Mutations at the interface of a nanobody with a clan AA aspartic protease

The target was a clan AA aspartic protease from the TACK group, possibly one domain of the full protein: MSCSESYDEARRPPAPKVAAELENPVTGRGLKTALYLDTGFDGTILLTSDLWEKLELGLAELDEDVYALHGGYLPVRLTPALARVSICGAWRGLVKVYLHPLARRALLGRGIVNRLYAYLAGPEGRLVVSRAPLGPGGPPGARNKCQKPGV

The starting binder was a 125-residue nanobody (VHH): QVQLVETGGGLVQAGGSLRLSCAASGRTSSISVMAWFRQAPGTEREFVALIIKTGAAIYADSVKGRFVISRDNDKNMAYLQMNSLKSEDTAIYYCGASFWIDIDEDNIEGDIEYWGQGTQVTVSS

Folding the sequences together gives this model.
């Protein structure tokens, strides 16, 4: 299963993102959101306070001490919780997610990205994620038909 | 390092019940997930059930409503209560464990780090 997503063109420079469905496994509360690809984040999913509250994830909170450095120097406690996740239909699972109280955007990190094949077509402003290996010309259907060079 | 030993297998009549136990030893405080898989002759090993240290559980569709997984974190034990057994449940049942909570629901076997030797369950009709 794979999916193709346009970058967030409102950001400068444009940013790769992917649609996700998140669900609180205790309450069943769910929502759809975008997660921004960030291979610098070594967890699965980093959440903003807004998303955390809407999902009621305090009810699925895990008893762990987790810390990160905000800005590279400021220790911030991350609050872990259990969540069910679907990454644009290409990947689904039950994972730890993390509230970062200062986060301005929700992130998709290496904890899930490393389980996927990801193709960053930056000149096209497009991110493709897949459970299956991607061919030499990129994702299936990327090369093609009547398209100008560079595809 | 974790060692897993299954017990409780045996012969049972269709419609009957059986309870499997999995005892973990070694570095057990780090175990986050315990799971049961099964393999019948001539088939691939298939997922049966798993349980996370929080008590959250996932079941294969073929066993939902009939099997119940549980665990005792203090004793480092996992249990599989198997009710309403069918001939199709005949298999070697394996206990598995992982230190990580993160579960790929489309490839649970790939998340399992340690395996037991298996115990035979035979359901006679």
């Amino acid at each position: 299963m794979s999916c193709s997503e346009s970058y967030d063109e409102a950001r400068r420079p444009p940013a790769p993102k992917v649609a996700a469905e998140l669900e609180n496994p205790v309450t069943g509360r769910g929502l759809k959101t975008a997660l921004y690809l960030d291979t610098g984040f070594d967890g699965t999913i980093l959440l903003t306070s807004d998303l955390w509250e809407k999902l009621e994830l305090g009810l699925a909170e895990l008893d762990e001490d987790v810390y990160a450095l905000h800005g590279g120097y400021l220790p911030v406690r991350l609050t872990p919780a259990l969540a069910r996740v679907s990454i644009c239909g290409a990947w689904r699972g039950l994972v730890k997610v993390y509230l970062h109280p200062l986060a301005r955007r929700a992130l998709l990190g290496r904890g899930i990205v490393n389980r996927l094949y990801a193709y960053l077509a930056g000149p096209e402003g497009r991110l493709v994620v897949s459970r299956a290996p991607l061919g030499p010309g990129g994702p299936p259907g990327a090369r093609n038909k009547c398209q100008k060079p560079g595809v | 390092q974790v060692q897993l030993v299954e017990t409780g297998g045996g012969l049972v009549q269709a419609g009957g019940s059986l309870r499997l136990s999995c005892a973990a030893s070694g570095r057990t405080s780090s175990i986050s997930v315990m799971a049961w898989f099964r393999q019948a002759p001539g088939t691939e090993r298939e997922f049966v059930a798993l349980i996370i240290k929080t008590g959250a559980a996932i079941y294969a569709d073929s066993v939902k409503g009939r099997f119940v997984i549980s665990r005792d974190n203090d004793k480092n034990m996992a249990y599989l209560q198997m009710n309403s057994l069918k001939s199709e449940d005949t298999a070697i049942y394996y206990c598995g464990a992982s230190f990580w909570i993160d579960i790929d629901e489309d490839n649970i076997e790939g998340d399992i780090e340690y395996w037991g030797q298996g115990t035979q369950v035979t359901v006679s009709s």

Residues are numbered sequentially along each chain, not by an antibody scheme. All structures and binding outcomes were computed, and none was measured.

The site centred on a target strand running from Trp91 to Lys96. Target Leu82 and Leu94 offered a hydrophobic patch, against which binder Ile52 of CDR2 rested, while target Arg84, Arg92, Arg115 and Arg131 supplied positive charge. The binder's acidic CDR3 lay along the strand and met these arginines through Asp102, Asp104, Glu105, Asp106 and Asp111. Each design was made from and compared with the best so far, called the template.

Ile58Ser, in CDR2, performed about as well as the starting template in silico and was not kept. Isoleucine had only grazed target Leu94, and serine only grazed target Arg84, suggesting that the position contributed little in this setting.

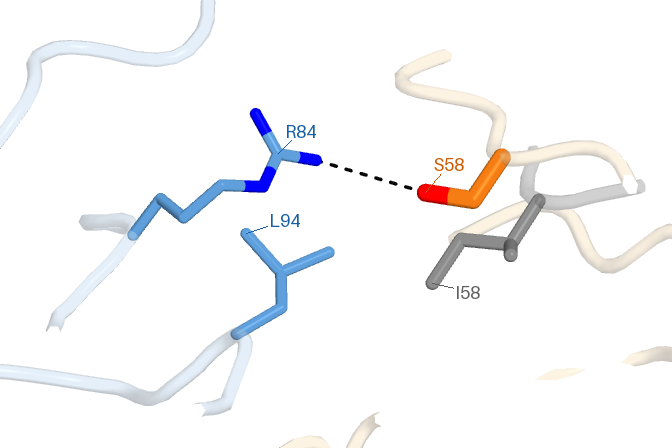
Ile58Ser is shown with target Arg84 and Leu94, with the old side chain gray, the new one orange and target residues blue, as in all close-ups. Throughout, dashed lines are the polar contacts of just the one model drawn; the discussion ignores those that don't recur across predictions.

Asp106Thr, in CDR3, underperformed in silico. Aspartate had lain against target Arg92 in a salt bridge, whereas the short, neutral threonine hydrogen-bonded to target Arg131. The new bond apparently did not make up for leaving Arg92.

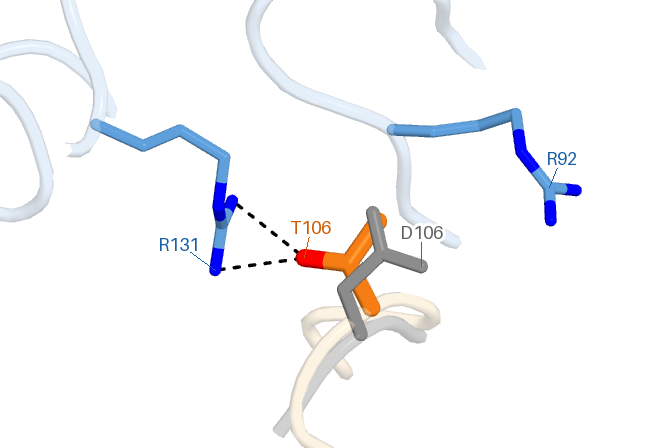
Asp106Thr is shown with target Arg92 and Arg131.

Ile103Trp was expected to hurt binding severely. The backbone of this CDR3 residue had hydrogen-bonded to that of target Leu94, but the mutant could not be placed reliably on the target. The bulky indole may have disrupted the backbone pairing, although there was no dependable structure to show it.

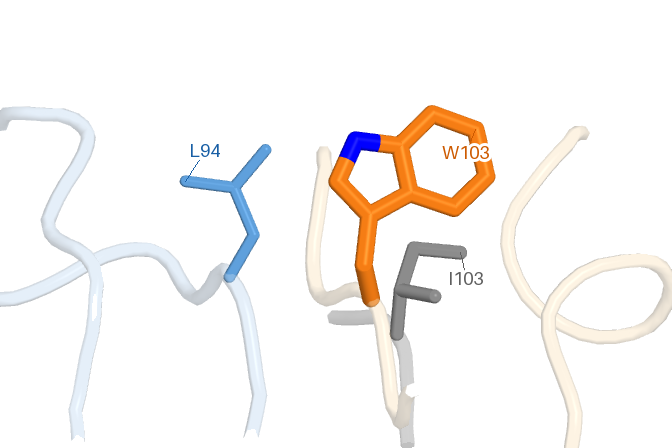
Ile103Trp is shown with target Leu94.

Glu105Asp left predicted binding about the same, and glutamate was retained. The shorter CDR3 acid kept its salt bridge to target Arg84 and its backbone bond to target Arg92, but lost the Arg92 salt bridge and contact with Gly93. Binder Asp106 also shifted from target Arg92 to Arg131. Charge pairing with Arg92 thus seemed dispensable in this arrangement.

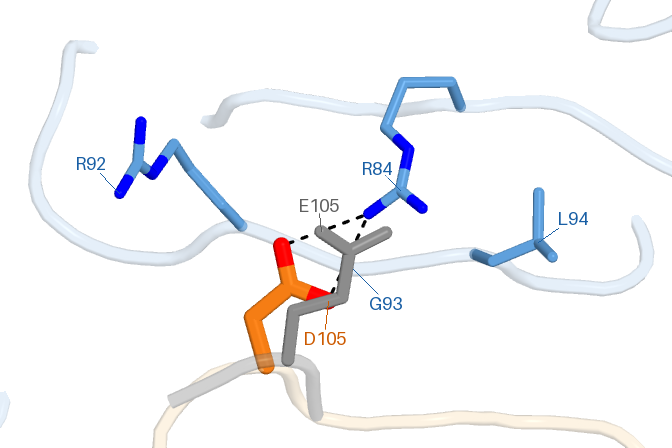
Glu105Asp is shown with target Arg84, Arg92, Gly93 and Leu94.

Ala56Ile, in CDR2, outperformed the template in silico and was carried forward. Alanine had scarcely reached target Leu82, whereas isoleucine settled against Pro25 and Val26 in a target loop as well as Leu82. Binder Ile101 also gained packing with target Leu82, and binder Glu105 with target Arg84. The larger aliphatic side chain probably buried nonpolar surface that a methyl group had left open.

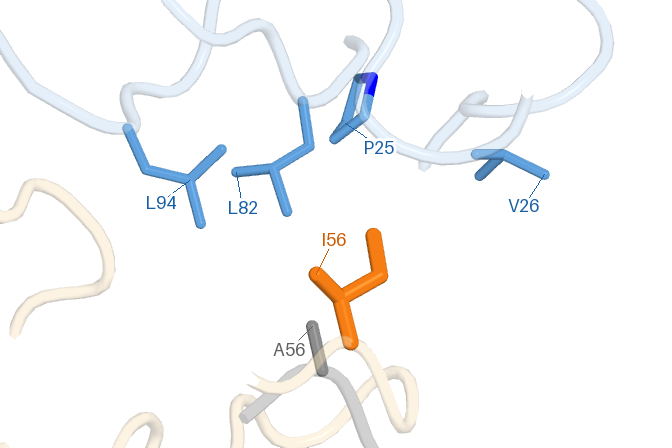
Ala56Ile is shown with target Pro25, Val26, Leu82 and Leu94.

Ile101Tyr, in CDR3, roughly matched the new template in silico and was not adopted. Both side chains contacted target Leu82, but tyrosine exchanged target Lys96 for Leu62, apparently an even trade.

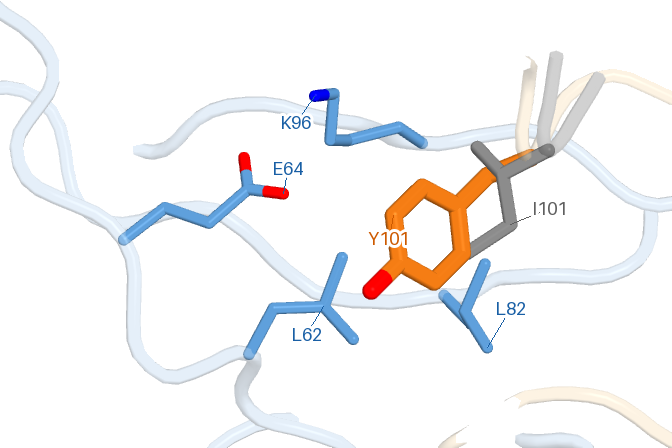
Ile101Tyr is shown with target Leu62, Glu64, Leu82 and Lys96.

Ile58Leu was expected to help binding and entered the template. Binder Ile58 by now rested against target Leu94, and leucine did the same, so this contact did not explain the gain. The different branching of leucine may have fitted the patch better.

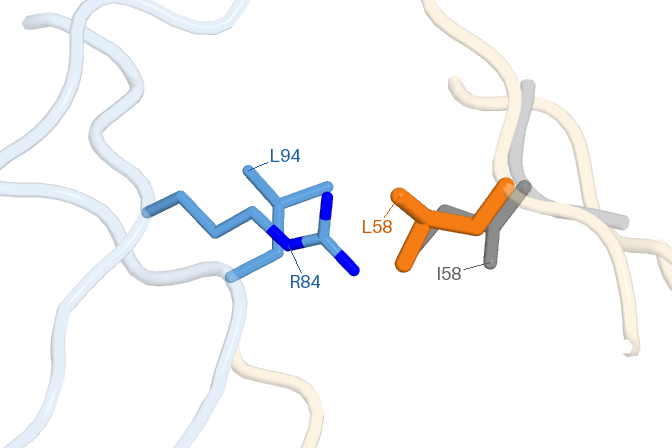
Ile58Leu is shown with target Arg84 and Leu94.

Ile101Tyr, repeated on the template containing Leu58, again made little difference in silico and was set aside. Here isoleucine already reached target Leu62, Leu82 and Lys96. Tyrosine preserved only the leucine contacts, and binder Asp106 lost a salt bridge that it made to target Arg131 in this template. Either side chain seemed adequate to cover the leucines.

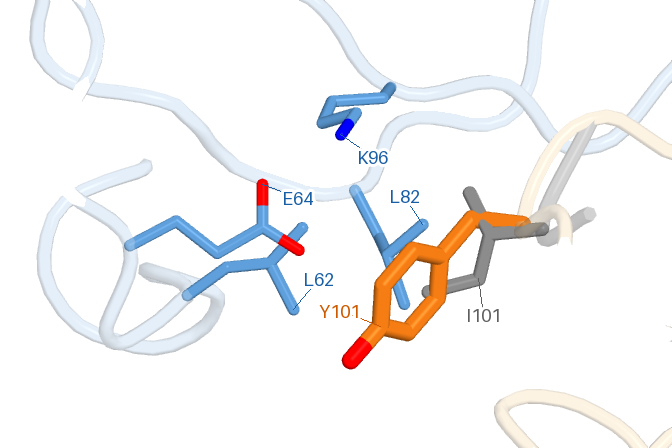
Ile101Tyr is shown with target Leu62, Glu64, Leu82 and Lys96.

A design combining Ile52Thr with Ile101Tyr outperformed the template in silico, and both mutations were kept. In CDR2, the smaller threonine contacted target Leu82, whereas isoleucine had contacted Leu94. Binder Tyr101 again covered target Leu62 and Leu82, and the bridge from binder Asp106 to target Arg131 again disappeared. Because tyrosine alone had been neutral on the same template, the gain pointed to Thr52, which perhaps eased packing around the leucines. Whether it would help without Tyr101 was not tested.

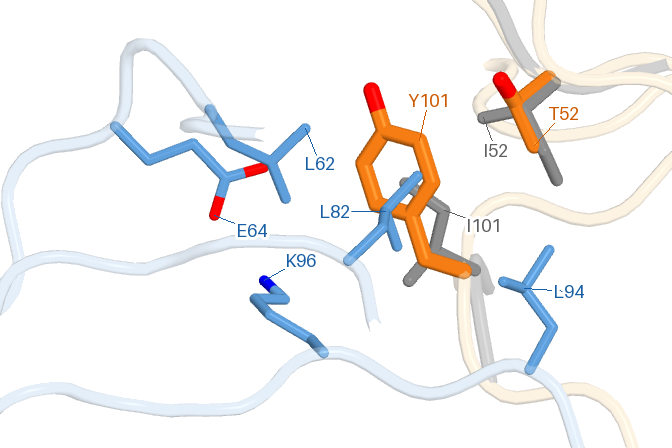
Ile52Thr and Ile101Tyr are shown with target Leu62, Glu64, Leu82, Leu94 and Lys96.

Asp106Gln was expected neither to help nor to hurt, so aspartate stayed. Glutamine gave up the salt bridge to target Arg92 but hydrogen-bonded to that residue's backbone, while also lying against and hydrogen-bonding to target Arg131. Unlike threonine, it engaged both arginines, which may have offset the missing charge.

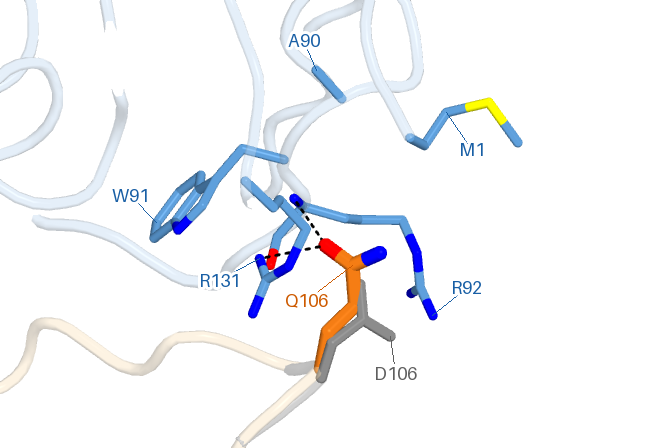
Asp106Gln is shown with target Trp91, Arg92 and Arg131.

Together, Ile56Trp and Asp106Tyr underperformed in silico. Tryptophan kept target Pro25 but left Leu82 for Arg84 and Leu94. Tyrosine replaced the salt bridge to target Arg92 with packing against Trp91, Arg92 and Arg131. Binder Thr52 and Leu58 lost their hold on the target leucines, and binder Asp104 lost its hydrogen bond to target Trp91. The large rings may have displaced their neighbours, but neither mutation could be blamed separately.

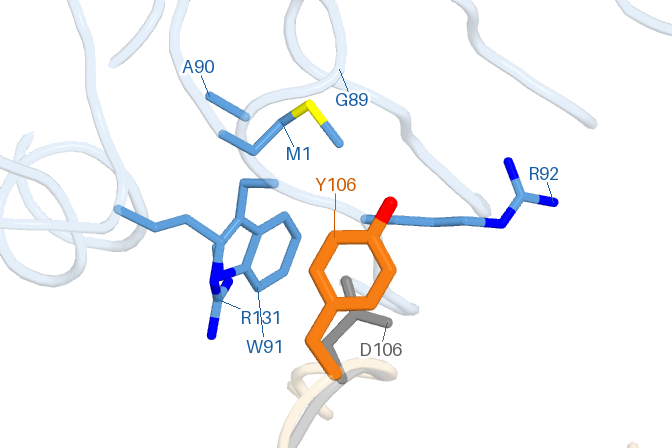
Asp106Tyr is shown with target Trp91, Arg92 and Arg131.

Asp102Gly with Asp104Thr underperformed by a wide margin in silico. Binder Asp102 had contacted target Val95 and hydrogen-bonded to the Lys96 backbone, while binder Asp104 had engaged target Trp91 and formed a salt bridge with Arg131. Their replacements only hydrogen-bonded to target Arg115. Packing elsewhere also shifted, and binder Asp106 took over the bridge to Arg131. The acids probably anchored CDR3 along the strand, although their individual shares were unresolved.

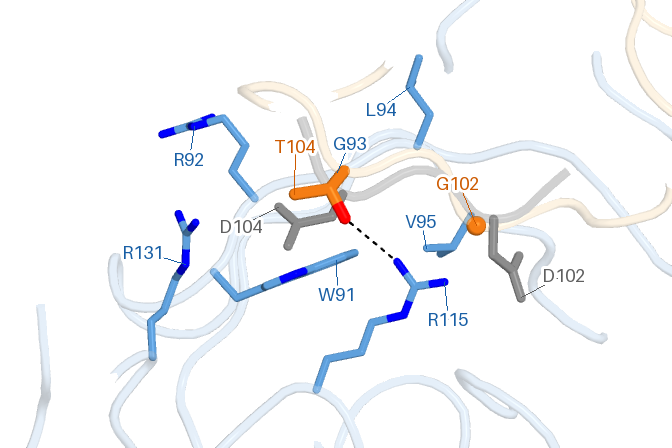
Asp102Gly and Asp104Thr are shown with target Trp91 through Val95, Arg115 and Arg131.

Pairing Thr54Ala with Asp106Thr was expected to hurt binding greatly. Thr54 in CDR2 had only brushed target Leu62 and Leu82, and alanine brushed Leu62 alone. Binder Thr106 again traded the salt bridge with target Arg92 for a hydrogen bond to Arg131. That exchange had been unfavorable before, but the contacts did not explain the larger loss, which could have reflected Thr54Ala or the changed template.

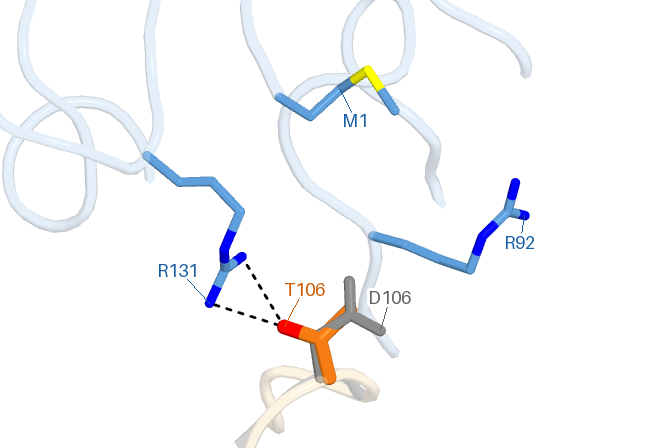
Asp106Thr is shown with target Met1, Arg92 and Arg131.

Tyr101Glu sharply underperformed the template in silico. Glutamate formed a salt bridge with target Lys96, but abandoned Leu62 and Leu82 and sat close to the negative charge of target Glu64. Lost hydrophobic cover and repulsion probably outweighed the new bridge, even at a site rich in basic residues.

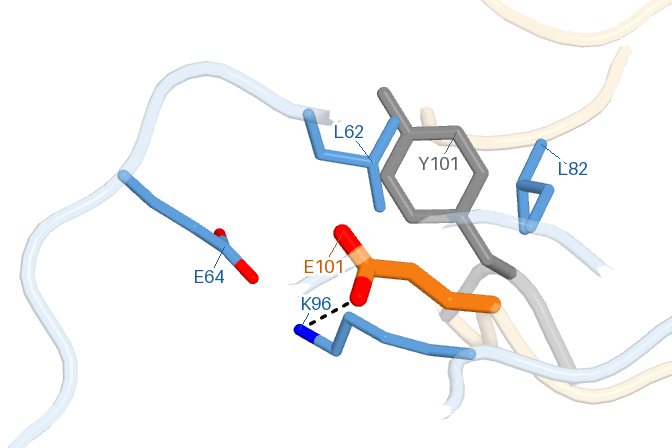
Tyr101Glu is shown with target Leu62, Glu64, Leu82 and Lys96.

Tyr101Phe was expected to hurt binding. Phenylalanine lay against target Leu62 and Leu82 just as tyrosine had, so the contacts left the loss unexplained. The hydroxyl appeared to matter in this template, although isoleucine had matched tyrosine without one in earlier templates.

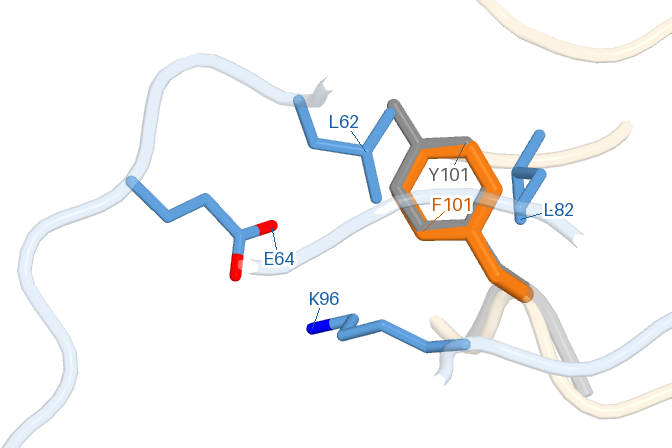
Tyr101Phe is shown with target Leu62, Glu64, Leu82 and Lys96.

Asp111Gly, further along CDR3, underperformed in silico. The salt bridge to Arg115, on a target helix, vanished, and glycine made no lasting contact. Binder Asp104 also lost its hydrogen bond to target Trp91. New packing by binder Tyr101 and Ile103, on target Lys96 and Leu94 respectively, apparently could not offset the missing charge pair and a possibly looser loop.

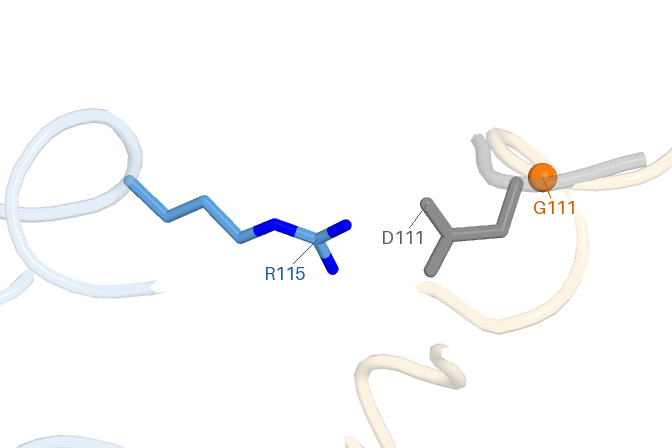
Asp111Gly is shown with target Arg115.

The design carrying Thr52Arg and Asp102Glu underperformed heavily in silico. Arginine contacted target Leu94 in place of Leu82. Glutamate retained the contacts of aspartate and added target Thr44, Trp91 and Arg115. Despite some new packing elsewhere, binder Ile56, Leu58 and Tyr101 lost target Pro25, Leu94 and Leu62, respectively. A long, charged residue may have disturbed the hydrophobic patch, but the longer acid could also have contributed.

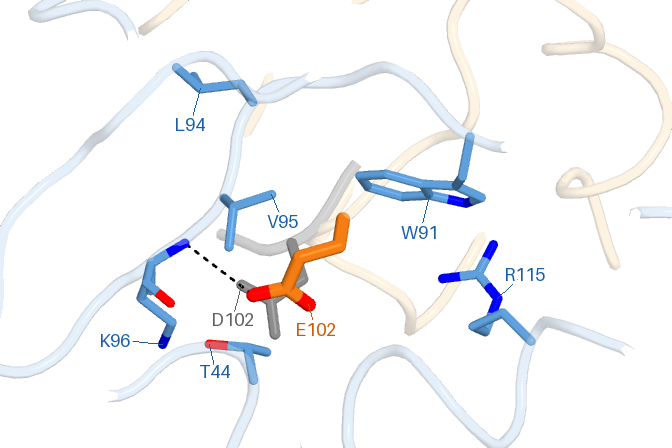
Asp102Glu is shown with target Thr44, Trp91, Leu94, Val95, Lys96 and Arg115.

Glu105Gly was expected to hurt binding. Glycine preserved the backbone bond to target Arg92 but lost the salt bridges to Arg84 and Arg92 and the packing along the strand. The hydrogen bond from binder Asp104 to target Trp91 also disappeared, while binder Tyr101 gained contact with target Lys96. Since aspartate had been tolerated earlier, an acid able to reach Arg84 seemed the useful feature.

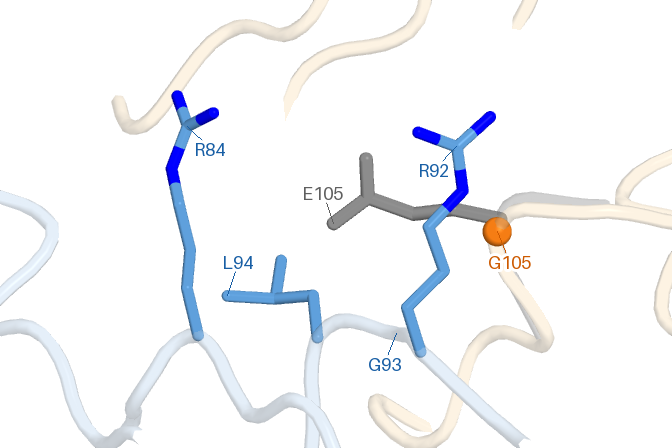
Glu105Gly is shown with target Arg84, Arg92, Gly93 and Leu94.

The best design overall carried Ile52Thr, Ala56Ile, Ile58Leu and Ile101Tyr. It far outperformed the starting nanobody in silico, and its interface was predicted with confidence.

Its sequence was: QVQLVETGGGLVQAGGSLRLSCAASGRTSSISVMAWFRQAPGTEREFVALITKTGIALYADSVKGRFVISRDNDKNMAYLQMNSLKSEDTAIYYCGASFWYDIDEDNIEGDIEYWGQGTQVTVSS

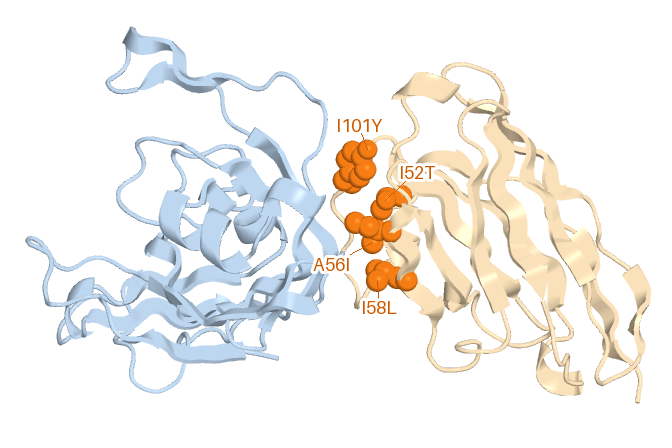
The final complex is shown with the target pale blue, the binder pale orange and the side chains that differ from the start as orange spheres.

On the target's hydrophobic patch, the predictions favored moderately sized CDR2 side chains: Ile56 against target Pro25 and Leu82, Leu58 against target Leu94, and Thr52 against target Leu82. Alongside Thr52, they favored binder Tyr101 over target Leu62 and Leu82. Along the strand and its arginines, they favored an acidic CDR3 that paired backbones through Ile103 and Glu105. Binder Asp102 met target Val95 and Lys96, binder Asp104 met target Trp91 and Arg131, either acid at 105 reached target Arg84, and binder Asp111 paired with target Arg115. Binder position 106 accepted aspartate or glutamine.

The predictions disfavored tryptophan at binder position 103, glutamate or phenylalanine at 101, threonine at 106, and glycine at 105 or 111. On the evidence of paired mutations only, they also disfavored large aromatics at 56 and 106, removal of the acids at 102 and 104, and arginine at 52 with glutamate at 102.